The target is an MBL fold metallo-hydrolase from Micromonospora, possibly a single domain of it: MRFHHLAGRVWLCPGDPDPEAVQAGVAVVADERGSVMIDAGQSPAHARDIQAALSAAGLPRPRWLVYTHHHWDHVWGACAWPGVEIVGHETAVPLLRAEATRPWSHRYLDEQVRANPRLGPSFRARTRAVHSWEDFAILPPTRAEPMTLEQARSAVEAA

The starting binder is a 122-residue nanobody (VHH): QVQLVESGGGVVQAGGSLRLSCAASGSNFKLYIMAWYRQAPGNVRRLVAAIDTETGDTNYEDSVRGRFTISRDNAENTVSLQMNSLKPEDTAIYYCNVLYYDEDERYYRKSWGQGTQVTVSS

A model of the two together, with the target as the first chain:
Amino acid sequence: MRFHHLAGRVWLCPGDPDPEAVQAGVAVVADERGSVMIDAGQSPAHARDIQAALSAAGLPRPRWLVYTHHHWDHVWGACAWPGVEIVGHETAVPLLRAEATRPWSHRYLDEQVRANPRLGPSFRARTRAVHSWEDFAILPPTRAEPMTLEQARSAVEAA
Amino acid sequence: QVQLVESGGGVVQAGGSLRLSCAASGSNFKLYIMAWYRQAPGNVRRLVAAIDTETGDTNYEDSVRGRFTISRDNAENTVSLQMNSLKPEDTAIYYCNVLYYDEDERYYRKSWGQGTQVTVSS
């Protein structure tokens, strides 16, 4: 997994091309003083791999995470980013809070899929992506901005 | 940082009840989720019950649903776990956990209680 320089201060780490992995890419906007991550990775393990790729590319550690979307594969990695302030659209807050008290575990994921097989593709991807639930947490934005998804998407895509 | 004070553990006969309590204290923090976890010997720590301190929404592990009740007292920054109809398989170390926003450092933190032993004898 690698960061590719796209344009100006923007770098992209592509996700897994296998659609069953449900692993979106992430972007960073960086200069010599610091960086802003655009999305957090799908899981703590993915987030740690992204951190290693940042270090390998000589990019600074982020001080902010910006969520472009509230879906799990964009945000579940946030709990593995040390010392970051989380920014996102204000509508993400209640959506992520509703998910945060659920008893996430491999057992719970299996039970949910048995009860509703339509969850299968997403929940199997979650099961593969999350290796340990001990330090797992869903973290809503603490700075809820009326920032448009277009602004965040444009930063990722403009490269 | 947030400190946690736990109380209420002990030894009880099967079918009995216990009430655990956990109070959070500190400065410049905003609580998010308070929870109870438990760890039996040789097992990982597992979530037992959680409550969103602002909305009051709760969730429970299936094995305790209907027997355990998590509740909050926001004025005291306290969460309690009422444990009824206790079984020997409920024997574990119970840990209070808080996920909070540190307003000085401006990021999320966790704090864990020291753990309290609950032993249910048959």

The site includes the target's helical Arg97, a loop at Thr101 to Pro103, a patch from Gly83 to Ile86, and a long loop from Trp133 to Thr142. The binder's CDR2 faces Arg97 and Thr101, CDR3 covers the patch and the end of the long loop, and CDR1 sits between them. Numbering is sequential along each chain, with no antibody scheme.

Every structure and binding effect here is computed, not measured. Each step mutates the parent sequence, meaning the best design so far, and is compared with it.

## Step 1: position 99

According to the prediction, p.Leu99Arg makes the binder better at holding the target. This CDR3 residue gives up hydrophobic contact with the target's Leu139, but now rests on Ala137 and hydrogen-bonds to the backbone of Asp135 and Phe136. The binder's Lys110 also gains a salt bridge to Asp135. Arg99 joins the parent sequence.

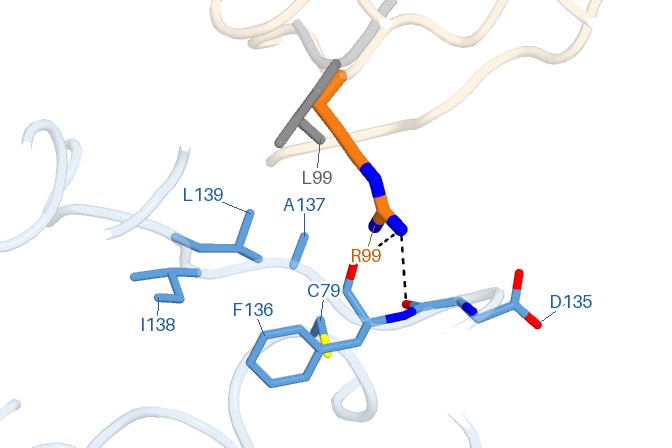
The p.Leu99Arg mutation beside target Asp135 to Leu139, with the old side chain gray, the new one orange and target residues blue. These views use one predicted model apiece and draw its polar contacts as dashes; some don't hold up in repeat predictions, and the text doesn't count them.

## Step 2: position 99

All told, the p.Arg99Ala variant is predicted to bind about as well as the parent sequence. Alanine makes no lasting contact. The binder's Lys110 trades its salt bridge for backbone hydrogen bonds to the target's Glu134 and Phe136, while binder Trp112 settles against Glu134. These neighbours may compensate, suggesting that arginine's own bonds are replaceable. Arg99 stays.

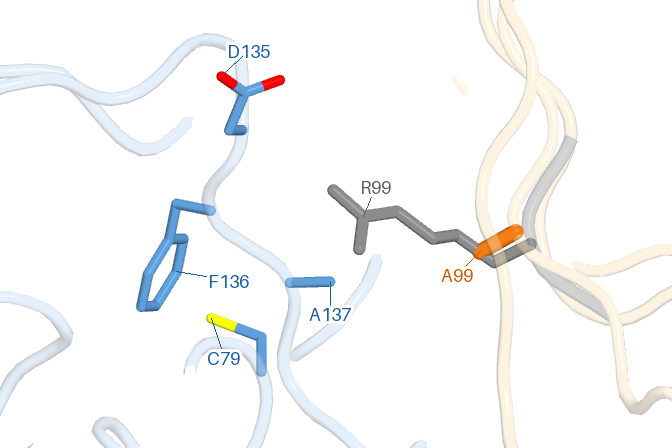
The p.Arg99Ala mutation near target Asp135, Phe136 and Ala137.

## Step 3: positions 99, 107 and 108

Swap in p.Arg99Glu + p.Tyr107His + p.Tyr108Gly and the modelled binder ends up far weaker. No reliable binding arrangement emerges. Glutamate could repel the target's Asp135, and glycine removes a CDR3 ring that lay against its Ile86, Leu139, Pro140 and Thr142, but the effects cannot be separated. None is kept.

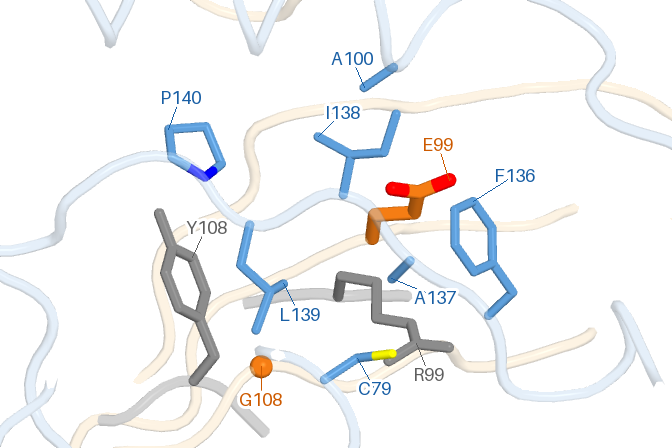
The p.Tyr108Gly and p.Arg99Glu mutations near target Phe136 to Pro140.

## Step 4: position 33

The p.Ile33Leu variant is predicted to show stronger binding than the parent sequence. Both side chains at this CDR1 position only graze the target's Ala100 and Thr101, so the contacts don't explain the gain. Leu33 is carried forward.

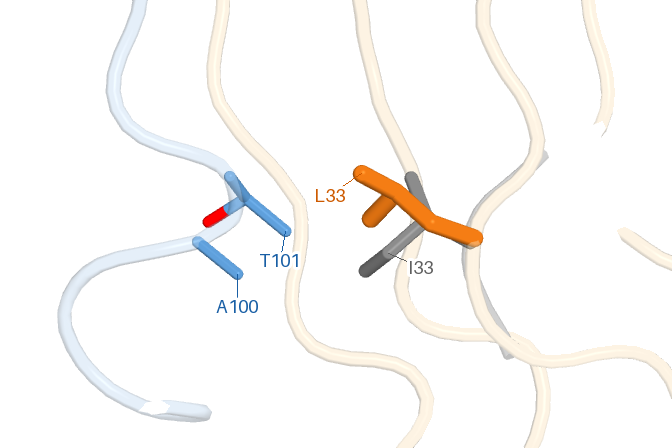
The p.Ile33Leu mutation beside target Ala100 and Thr101.

## Step 5: position 32

According to the prediction, p.Tyr32Leu makes the binder far worse at holding the target. In CDR1, tyrosine lies against the target's Arg97 and Pro140 and hydrogen-bonds to the Ile138 backbone. Leucine keeps only Pro140, and binder Ala50 loses target Thr101. A long ring with a polar tip seems necessary to span this gap, and Tyr32 stays.

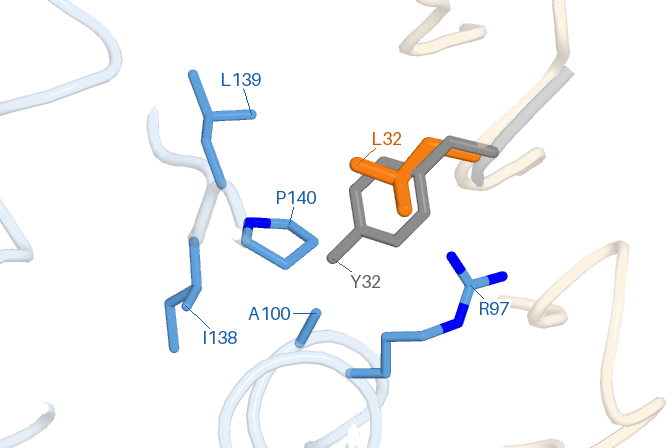
The p.Tyr32Leu mutation among target Arg97, Ile138 and Pro140.

## Step 6: positions 57, 99 and 107

All told, the p.Asp57Glu + p.Arg99Glu + p.Tyr107Arg variant is computed to bind far more weakly. Glu57 reaches the target's Ala98, but Glu99 lacks arginine's backbone bond and Arg107 lets go of target Gly83 and Val84. The binder shifts and its Tyr32 loses its contacts, which a new salt bridge from binder Arg46 to target Glu111 evidently cannot offset. All three are dropped.

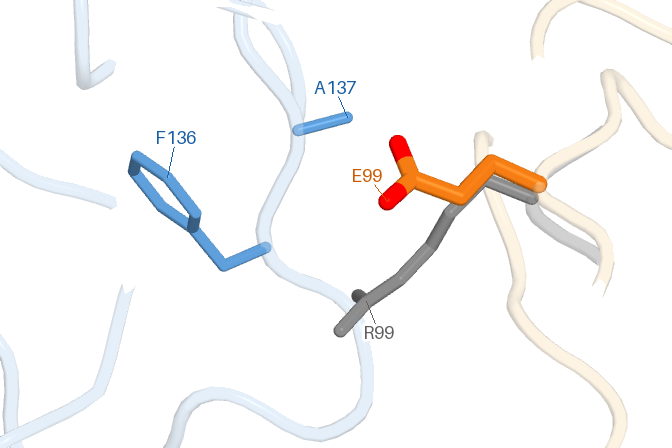
The p.Arg99Glu mutation near target Phe136 and Ala137, with the old binder laid onto the new pose.

## Step 7: positions 57, 58 and 107

Swap in p.Asp57Ile + p.Thr58Ser + p.Tyr107Val and the result is predicted to be a stronger binder. The two CDR2 positions still only brush the target's Thr101, and valine covers Gly83 and Val84 as tyrosine did. Binder Asn59 leaves target Pro103 and gains a hydrogen bond to Thr101. That bond may help, though no single mutation can take the credit. All three enter the parent sequence.

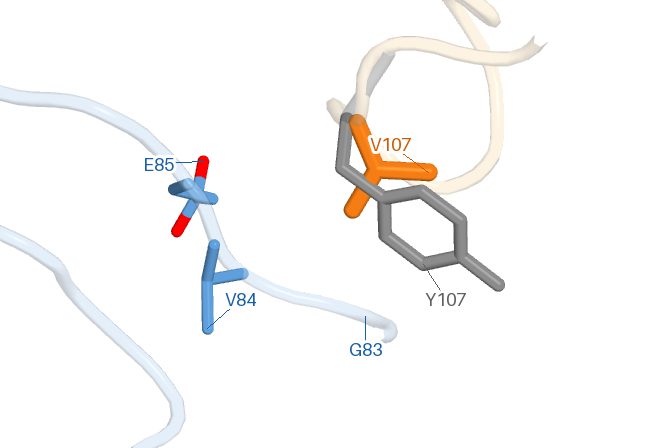
The p.Tyr107Val mutation against target Gly83, Val84 and Glu85.

## Step 8: positions 32, 54 and 57

The p.Tyr32Ser + p.Glu54Asp + p.Ile57Val variant is expected to bind far more weakly than the parent sequence. Asp54 preserves the salt bridge to the target's Arg97, and Val57 remains peripheral. Ser32 loses everything tyrosine held, making it the likeliest cause given step 5. The set is discarded.

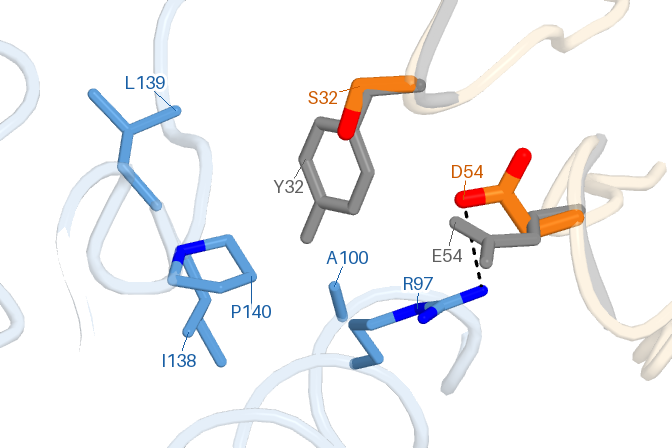
The p.Tyr32Ser and p.Glu54Asp mutations near target Arg97, Ile138 and Pro140.

## Step 9: position 54

According to the prediction, p.Glu54Trp weakens the binder's hold. Tryptophan still leans on the target's Arg97 but cannot form a salt bridge, and binder Asn59 loses its hydrogen bond to Thr101. Charge appears to serve this CDR2 position better than bulk, so Glu54 remains.

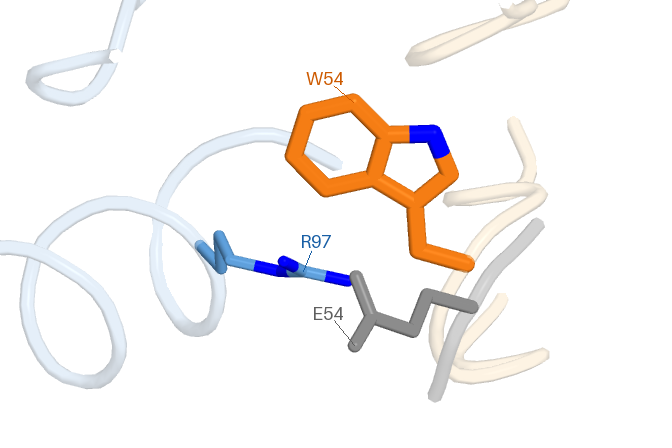
The p.Glu54Trp mutation beside target Arg97.

## Step 10: positions 32, 59 and 110

All told, the p.Tyr32Asp + p.Asn59Tyr + p.Lys110Tyr variant binds far more weakly in the model. Its placement is too uncertain to read new contacts. The mutations replace the binder's partners for target Arg97 and Pro140, for Thr101, and for Asp135, so any could contribute. None is retained.

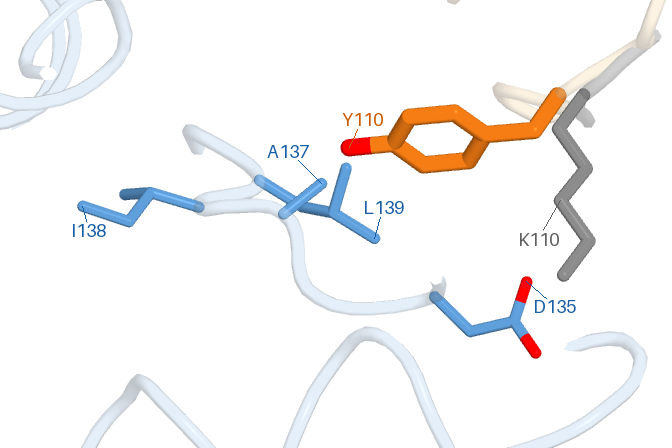
The p.Lys110Tyr mutation near target Asp135 and Ala137, with the variant laid onto the earlier design's pose.

## Step 11: position 58

Swap in p.Ser58Glu and predicted binding stays about level with the parent sequence. Either residue merely skims the target's Thr101, which probably explains the tolerance. New contacts from binder Tyr37 to the target's Glu134 backbone and from Asn59 to Pro103 bring no clear benefit. Ser58 stays.

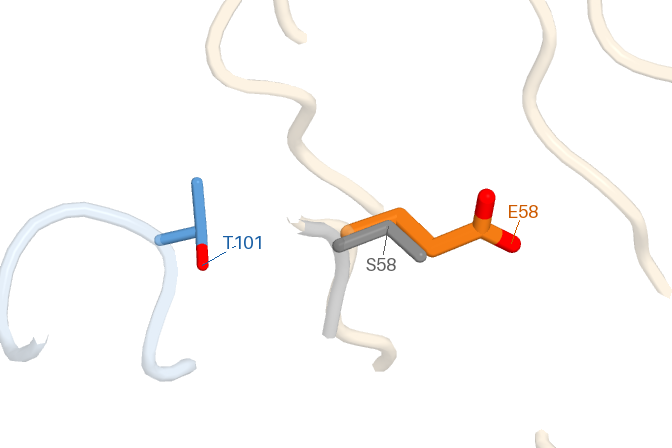
The p.Ser58Glu mutation beside target Thr101.

## Step 12: positions 52, 59 and 99

The p.Asp52Glu + p.Asn59Glu + p.Arg99Asn variant is expected to bind far more weakly. Glu52 keeps the salt bridge to the target's Arg97, but Glu59 loses the Thr101 hydrogen bond and the Arg102 contact. Asn99 no longer bonds to the Asp135 backbone, and binder Lys110 loses its salt bridge. The losses may add up, and the parent sequence stands.

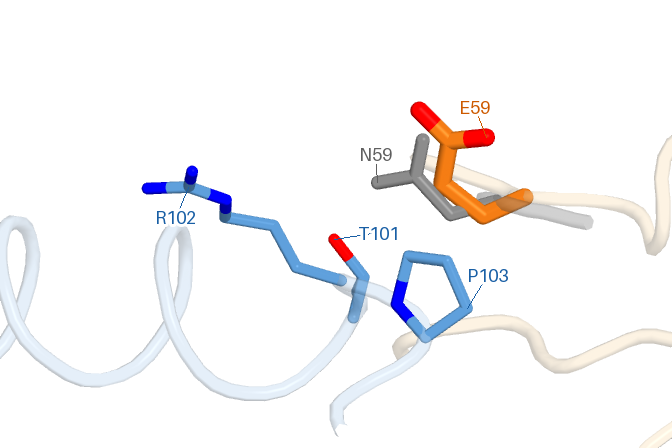
The p.Asn59Glu mutation beside target Thr101, Arg102 and Pro103.

## Step 13: positions 57, 107 and 108

According to the prediction, p.Ile57Thr + p.Val107Tyr + p.Tyr108Met leaves the binder's hold about the same. Thr57 stays marginal, and Tyr107 covers the target's Gly83 and Val84. Methionine gives up Ile86 and Pro140, including a backbone hydrogen bond, yet keeps Leu139 and Thr142. A long nonpolar side chain seems sufficient in this combination, which is not adopted.

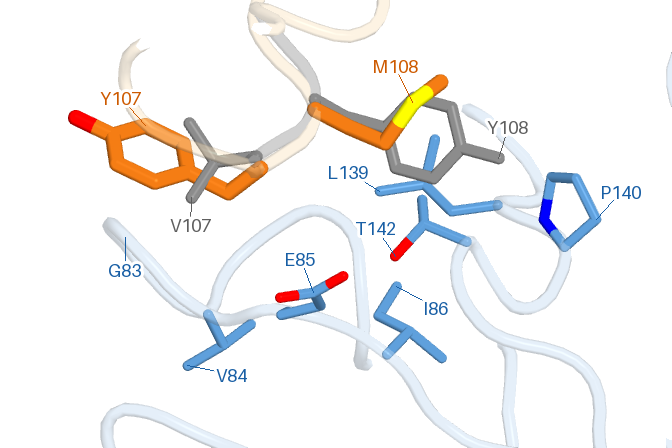
The p.Tyr108Met and p.Val107Tyr mutations near target Gly83 to Ile86, Leu139, Pro140 and Thr142.

## Step 14: position 108

All told, the p.Tyr108Asn variant is predicted to bind more weakly. Asparagine touches only the target's Leu139, and binder Tyr32 and Arg99 both lose their backbone hydrogen bonds. Unlike methionine, it is probably too short and polar for this largely hydrophobic surface. Tyr108 is kept.

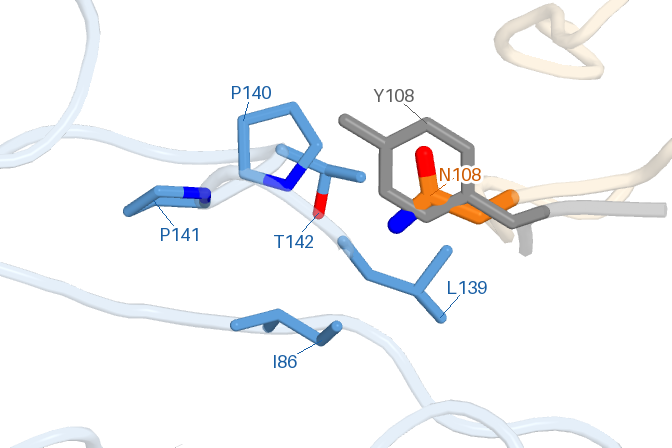
The p.Tyr108Asn mutation near target Ile86, Leu139, Pro140 and Thr142.

## Step 15: position 52

Swap in p.Asp52Tyr and the computed binder ends up far weaker, with no dependable fit to the target. Aspartate forms a salt bridge with the target's Arg97. Tyrosine removes that charge and may also crowd this part of CDR2. Asp52 stays.

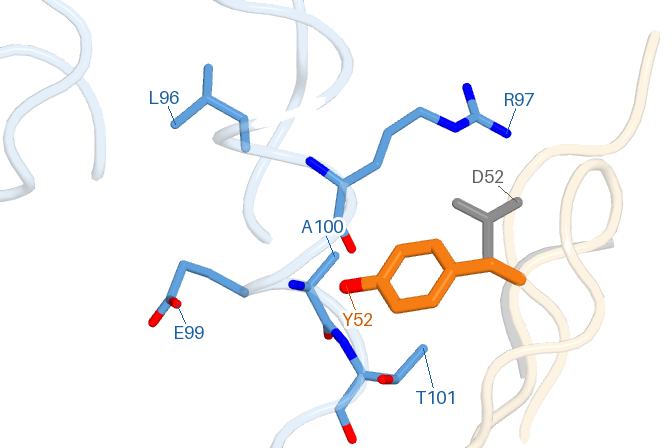
The p.Asp52Tyr mutation near target Arg97 and Thr101, with the variant laid onto the earlier design's pose.

## Step 16: positions 106, 107 and 110

The p.Arg106Tyr + p.Val107Lys + p.Lys110Arg variant is expected to show far weaker binding. Tyr106 forfeits the salt bridge to the target's Glu85, Lys107 leaves Gly83 and Val84, and Arg110 exchanges the Asp135 salt bridge for a backbone bond to Trp133. The binder moves, pulling its Tyr32 off target Ile138 and Pro140. CDR3 seems to have lost several anchors together, and the set is dropped.

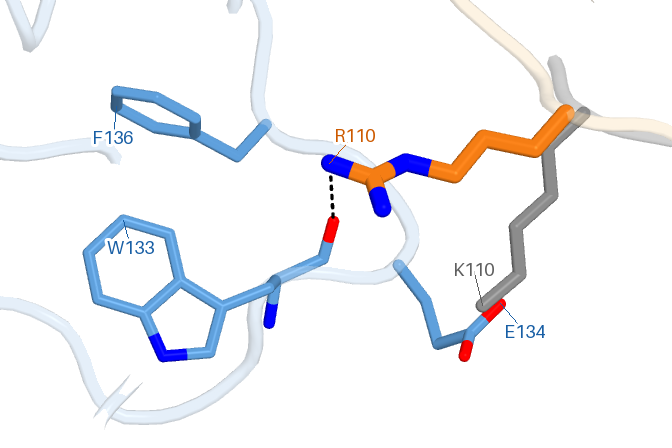
The p.Lys110Arg mutation near target Trp133, Glu134 and Phe136, with the old binder laid onto the new pose.

## Step 17: position 59

According to the prediction, p.Asn59Trp makes the binder far worse at holding the target. The model finds no convincing complex. Asparagine fits against the target's Thr101 and Arg102 and hydrogen-bonds to Thr101, an arrangement that a large indole probably cannot match. Asn59 remains.

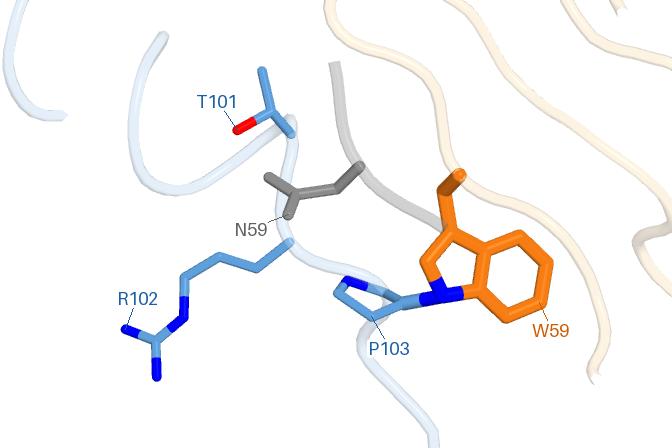
The p.Asn59Trp mutation beside target Thr101, Arg102 and Pro103.

## What this target wants

The best design comes from step 7 and carries p.Ile33Leu + p.Asp57Ile + p.Thr58Ser + p.Leu99Arg + p.Tyr107Val. It is predicted to bind far better than the starting nanobody, with a confidently modelled interface.

Its sequence is: QVQLVESGGGVVQAGGSLRLSCAASGSNFKLYLMAWYRQAPGNVRRLVAAIDTETGISNYEDSVRGRFTISRDNAENTVSLQMNSLKPEDTAIYYCNVRYYDEDERVYRKSWGQGTQVTVSS

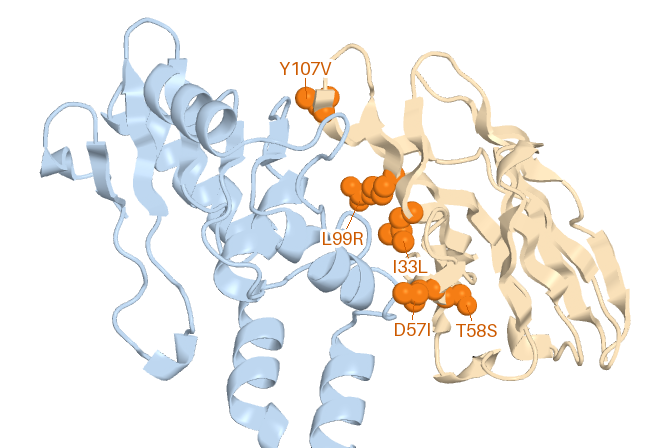
The final complex, with the target pale blue, the binder pale orange and side chains that differ from the start as orange spheres.

The predictions favor tyrosine at binder position 32, spanning the target's Arg97 and long loop. They favor acids at 52 and 54 to pair with Arg97, and a compact hydrogen-bonding asparagine at 59 for Thr101. They argue against bulky aromatics at those three CDR2 positions. Leucine is preferred to isoleucine at 33, for unclear reasons, while 57 and 58 look more tolerant.

In CDR3, the predictions favor arginine or alanine over leucine at 99, valine or tyrosine at 107, and a large, mostly nonpolar side chain at 108. Binder Arg106, Lys110 and framework Arg45 pair with the target's Glu85, Asp135 and Glu134, respectively, though none is mutated alone. Glutamate at 99 and positive charges at 107 appear only in combinations with far weaker predicted binding, so the case against them is suggestive rather than settled.